Student: The target is a helix-turn-helix transcriptional regulator from Spirochaetales.

Target sequence: MDINQQEDFQNEIEAQELKVATRIQEERLARKLSQLDLALEAGISQGYLAMVESHQKIPTITTIFKISHALNISPTELFEKQDIDRQAIKNQVISLIQSKL

Starting minibinder: SLNPIAQFLVDLYPLLKKLAFSFAEIAEYEKLLESRLNRREARAKPGSKKSREVAEGKRVFEAGRAARKAAERAANQ

Backbone model:
């Protein structure tokens, strides 16, 4: 594998990074909120939010609902369809319903 | 302030649509939603804030289910 193939492979990995993390950061910064501000409003830890925004943690649907509520936007504004493994998300939707109702 | 049950349902249905769940899959989620809403209704004191919140939540749920059924009928034509 030559150097150009290694760079292409690394770029593919980076392109598979979660768009949801970028969307959260964009919406937070647009509102001029610190990570601490958003985390407090969403009821999550600042450290957890920092890991989500730095692509170290994949947020659950429940976390996305908490963050979207804090940002006063629909959860759908934080998701990108192409990033969703529908099989995995089905169990998260069930868990979300059980936690909210 | 906002009714948390109603707000959750208002946010959930567009999310299910964006995630492209089939009509059959959404109907299965609706069975769970209805079961949980009925449980909350049975536990709420009549006339309470919780009772009013559940009632409003059930209206949002019924509207969402009606819209899904209408979309399903349109798709089968």
């Amino acid at each position: 594998m030559d150097i150009n193939q290694q760079e292409d492979f690394q770029n593919e990995i980076e392109a598979q990074e979660l768009k949801v993390a970028t969307r959260i950061q964009e919406e937070r910064l647009a509102r001029k909120l610190s990570q601490l501000d958003l985390a407090l409003e969403a009821g999550i830890s600042q450290g957890y939010l920092a890991m989500v925004e730095s692509h170290q943690k994949i947020p659950t649907i429940t976390t996305i609902f908490k963050i979207s509520h804090a940002l006063n936007i629909s959860p759908t504004e934080l998701f990108e369809k192409q990033d969703i493994d529908r099989q995995a998300i089905k169990n998260q939707v069930i868990s979300l319903i059980q936690s909210k109702l | 302030s906002l009714n948390p049950i109603a707000q959750f349902l208002v946010d959930l249905y567009p999310l299910l649509k964006k995630l492209a769940f089939s009509f059959a899959e959404i109907a299965e989620y609706e069975k769970l939603l209805e079961s949980r809403l009925n449980r909350r209704e049975a536990r709420a004191k009549p006339g309470s804030k919780k009772s009013r919140e559940v009632a409003e939540g059930k209206r949002v749920f019924e509207a969402g289910r009606a819209a899904r059924k209408a979309a399903e009928r349109a798709a089968n034509q």

Tutor: All structures and binding effects here are computed, not measured.

Student: What does D11N/K18R do to the binder?

Tutor: Predicted affinity falls sharply. In the binder's first helix, D11 rests against the target's F65 and P75, while K18 touches T76 and F79 and hydrogen-bonds to their backbone. The variant has no reliable placement, and either mutation could be responsible.

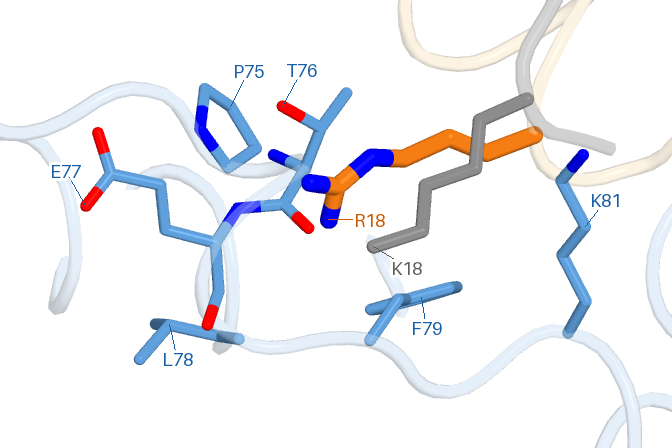
K18R on the earlier design's pose near target T76 and F79, with the old side chain gray, the new one orange and target residues blue. The close-ups each come from a single predicted structure, whose polar contacts are dashed; the description keeps to bonds found in a majority of the models.

Student: What about R36T, in the second helix?

Tutor: It brings a large fall in predicted affinity. R36 hydrogen-bonds to the backbone of the target's Q98 and lies against L101. Threonine probably cannot reach as far, though the new complex is too uncertain to tell.

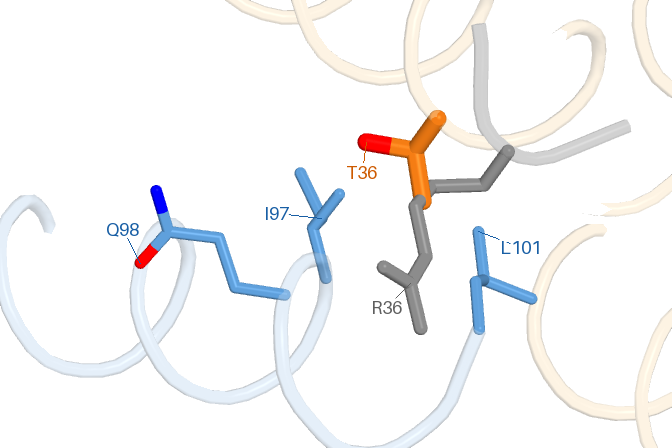
R36T beside target I97, Q98 and L101.

Student: And D11N alone?

Tutor: Predicted affinity falls steeply, with no dependable pose, so this mutation is damaging even without K18R. Asparagine keeps aspartate's size but drops its charge. The charge may matter, although the original contacts with target F65 and P75 don't explain why.

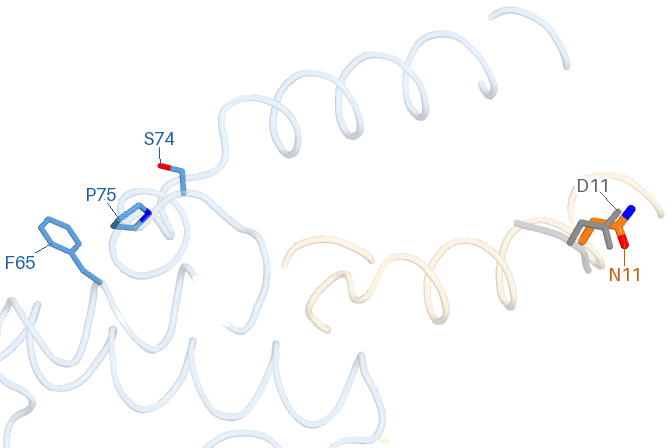
D11N near target F65, S74 and P75.

Student: How does L37A fare?

Tutor: Predicted affinity falls a long way. L37, in the second helix, meets the target's terminal L101. Alanine would remove most of that hydrophobic contact, which may be why the binder finds no clear position.

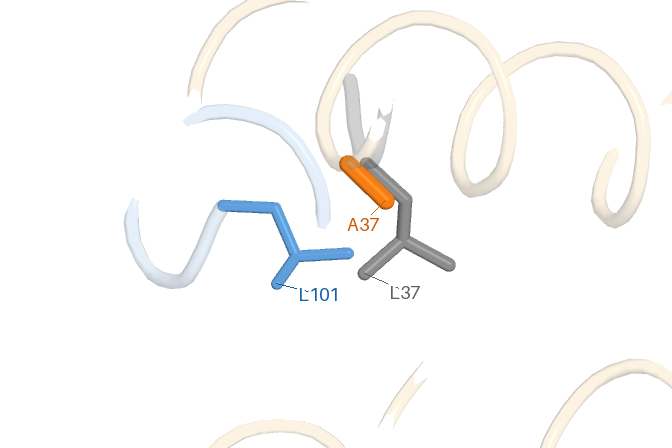
L37A on the earlier design's pose, beside target L101.

Student: What happens with L33D/R40H?

Tutor: There is a large fall in predicted affinity, and the docking becomes uncertain. Binder L33 covers target I97, while R40 touches L101 and hydrogen-bonds to the backbone of K100 and L101. Aspartate puts charge against a hydrophobic surface and histidine shortens the reach; either could hurt.

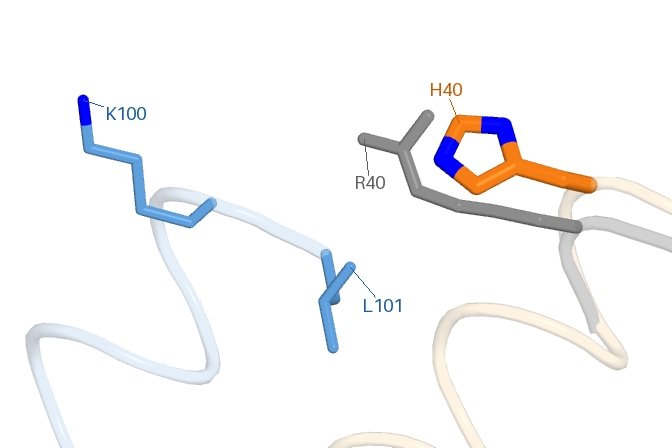
R40H on the earlier design's pose, near target K100 and L101.

Student: And K18H/L19V, at the end of the first helix?

Tutor: Predicted affinity rises, making this the current lead. H18 keeps lysine's contacts with target T76 and F79 and the bond to F79's backbone, loses the bond to T76, and adds contact with E80. V19 still touches F79 and I89 but trades I84 for K81.

Nearby, binder A20 gains a backbone hydrogen bond to target K81, F21 also meets K81, and E28 forms a salt bridge with target K90. Binder D11, F21 and Y29 lose touch with P75, V93 and I97, respectively. The shorter side chains may let the binder's loop settle closer, but neither mutation can be credited alone.

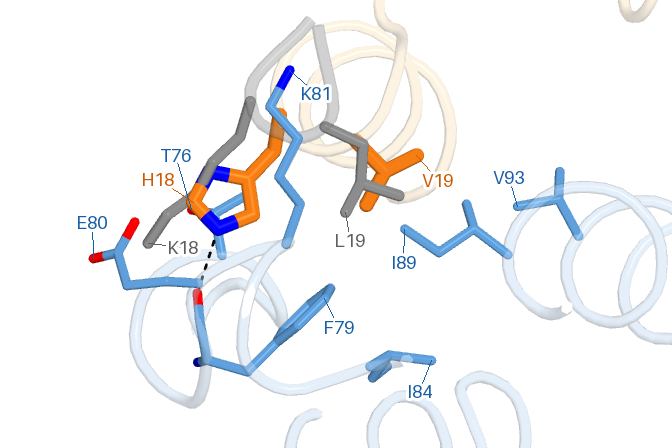
K18H/L19V among target T76, F79, E80, K81, I84 and I89.

Student: What does Y29F do to the current lead?

Tutor: Predicted affinity falls markedly. In the second helix, Y29 touches target K90 and V93; phenylalanine keeps both and adds I94 and I97. Binder F21 gains K90, but V19 loses F79, and both A20 and F21 lose K81. Removing the hydroxyl seems to shift the binder at the loop's expense.

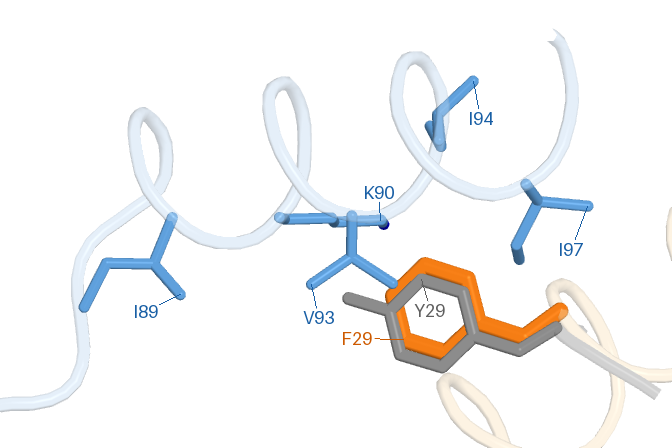
Y29F near target K90, V93, I94 and I97.

Student: How about L16W?

Tutor: Predicted affinity falls heavily, leaving no trustworthy pose. L16, in the first helix, only grazes target V93. Tryptophan may be too bulky there, or may disturb the binder's own fold.

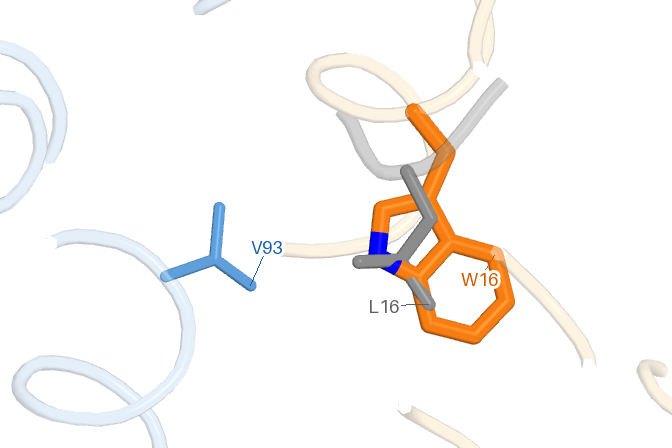
L16W on the earlier design's pose, beside target V93.

Student: And A20W/R40V?

Tutor: The fall in predicted affinity is large, and the binder's placement is unclear. Tryptophan could crowd the loop where A20's backbone bonds to target K81. Valine cannot make R40's side-chain hydrogen bond to the backbone of target L101. Their effects cannot be separated.

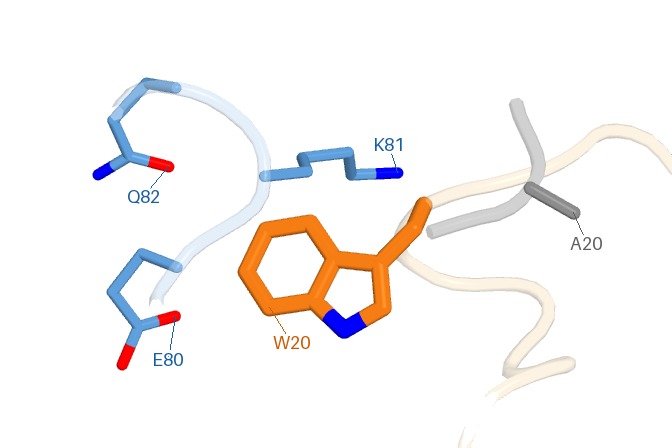
A20W on the earlier design's pose, near target E80, K81 and Q82.

Student: What comes of E28W/R36F?

Tutor: Predicted affinity falls substantially, with no well-defined complex. Binder E28 pairs with target K90, while R36 touches Q98 and L101 and bonds to Q98's backbone. The aromatic replacements can supply neither that salt bridge nor that bond, so both are suspects.

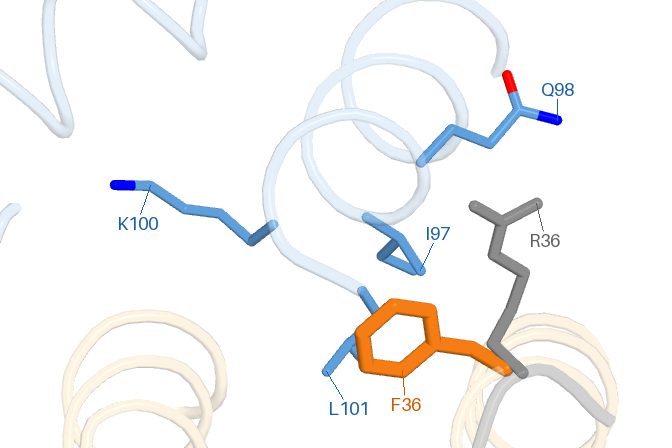
R36F on the earlier design's pose, near target Q98 and L101.

Student: What about F21P, in the loop?

Tutor: It causes a steep fall in predicted affinity. F21 spans target K81, R86 and I89, whereas proline reaches only R86. Binder H18 also loses its bond to F79, and R36 stops lying against Q98. A smaller ring and a more constrained backbone probably both contribute.

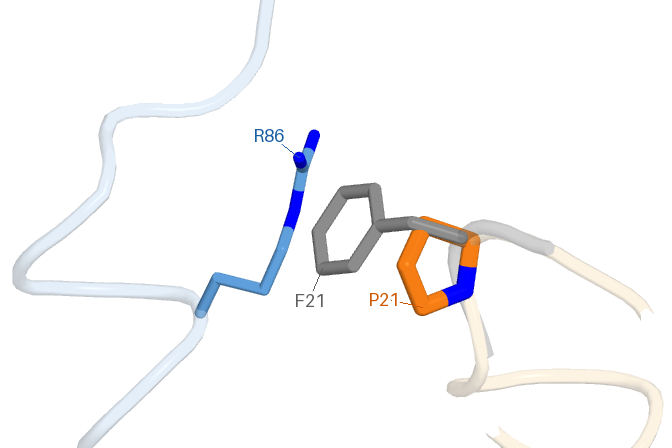
F21P near target R86, with the old binder laid onto the new pose.

Student: And L37F?

Tutor: Predicted affinity falls. Phenylalanine still touches target L101, as leucine does, but binder I5 and F8 lose their contacts with it. The ring may push L101 away from its other partners. Taken with L37A, this suggests leucine is about the size that fits.

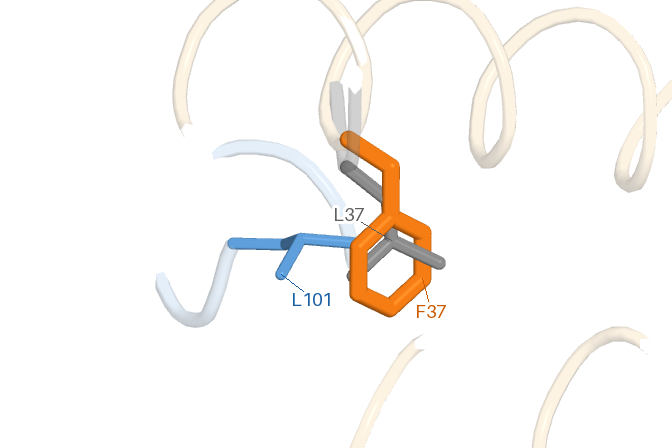
L37F beside target L101.

Student: How does F8V/L15Q do?

Tutor: Predicted affinity falls sharply, and no convincing pose emerges. In the first helix, F8 touches target F65, L96, I97, K100 and L101, while L15 meets F65, P75 and F79. Valine offers less surface and glutamine is polar, so either could weaken this largely hydrophobic patch.

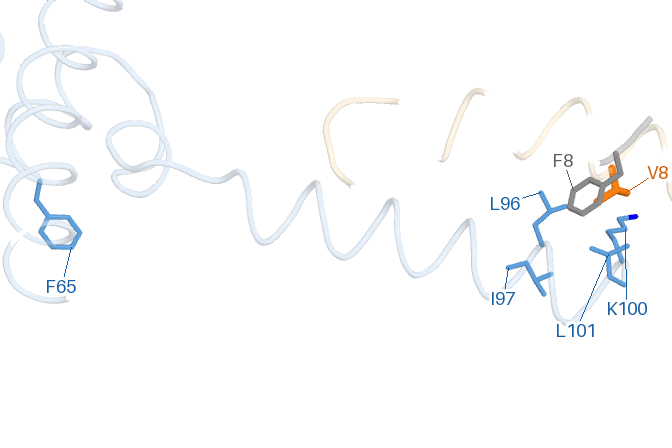
F8V among target F65, L96, I97, K100 and L101.

Student: What about L15D?

Tutor: Here predicted affinity falls severely, and the arrangement is unresolved. Burying aspartate where leucine meets target F65, P75 and F79 would strip water from a charge without offering it a partner, a likely reason for the loss.

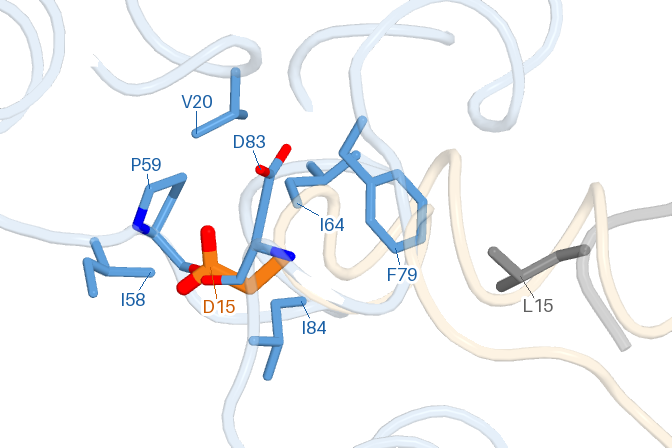
L15D on the earlier design's pose, with target V20, I58, P59, I64, F79, D83 and I84.

Student: What does L37A do now that K18H/L19V is present?

Tutor: Predicted affinity again falls a long way, without a credible pose. Those mutations apparently cannot make up for trimming leucine's contact with target L101.

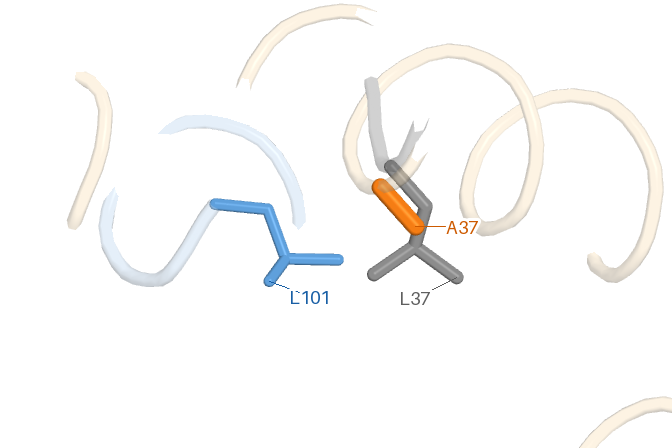
L37A on the earlier design's pose, next to target L101.

Student: And L32F?

Tutor: Predicted affinity rises strongly, and this variant becomes the current lead. L32, in the second helix, contacts target I94 and I97. Phenylalanine keeps both and extends to Q98. Its broad ring probably covers this face of the target's helix more fully.

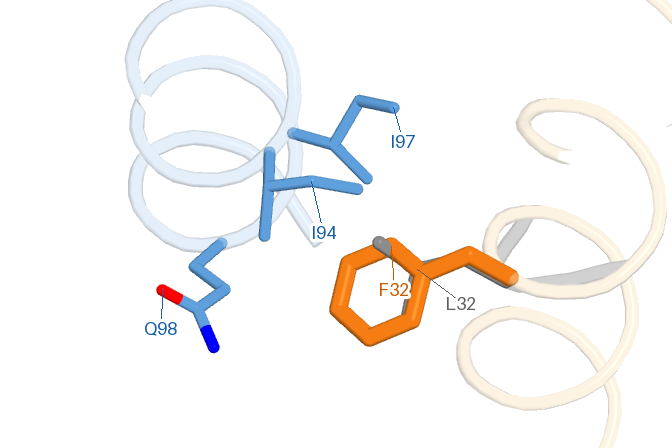
L32F against target I94, I97 and Q98.

Student: What does R36N do?

Tutor: Predicted affinity falls greatly, and the pose becomes unreliable. In the current lead, R36 touches target L101 but no longer bonds to Q98, so that bond cannot explain this loss. Arginine's length or positive charge may be what matters, which would also fit the threonine and phenylalanine variants.

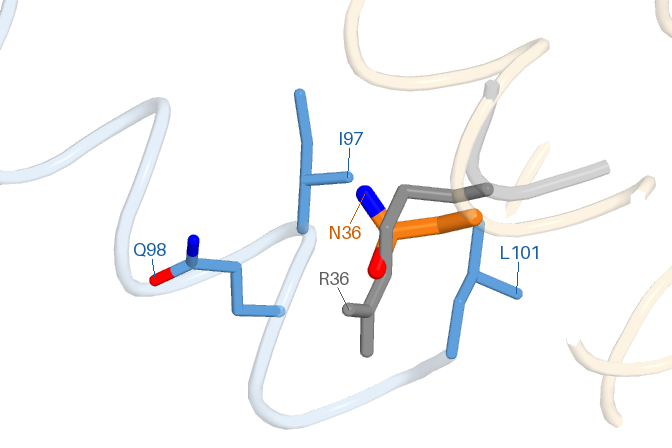
R36N near target I97, Q98 and L101.

Student: Which design comes out best?

Tutor: The one carrying K18H/L19V/L32F. Its predicted affinity is far above that of the starting design, and its interface is modelled with confidence.

Final sequence: SLNPIAQFLVDLYPLLKHVAFSFAEIAEYEKFLESRLNRREARAKPGSKKSREVAEGKRVFEAGRAARKAAERAANQ

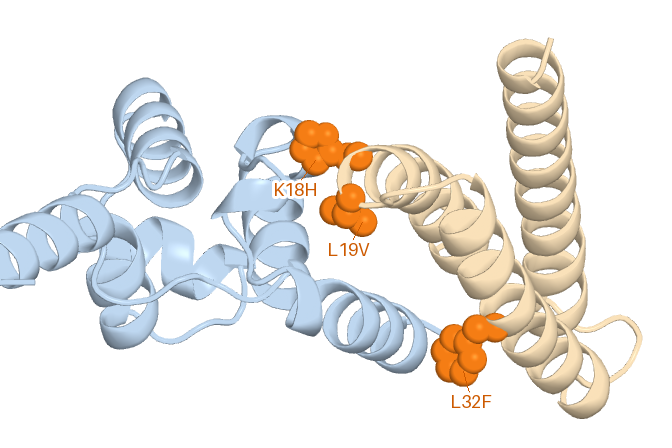
The final complex, with the target pale blue, the binder pale orange and side chains that differ from the start as orange spheres.

Student: So what does this target want from a binder?

Tutor: The predictions favor hydrophobic side chains of well-matched size. Binder F8 and L15 cover the patch around target F65, while F32 and L33 lie against the target's last helix around I97. Target L101 is surrounded by binder I5, F8, R36, L37 and R40, with leucine preferred at 37 and arginine at 36.

Around the target's F79 to K81, they favor binder H18 and V19 as a pair, with A20's backbone bond and the aromatic F21. They also favor keeping D11 and Y29. The salt bridge from binder E28 to target K90 and R40's bonds to the target's backbone look useful, though neither residue is changed alone.

The changes to avoid in the binder are charge at 15, great bulk at 16, proline at 21, shorter side chains at 36, and shrinking or enlarging 37. Added contacts are not enough by themselves: Y29F gains some while loosening the loop, whereas L32F extends its reach and keeps its existing partners.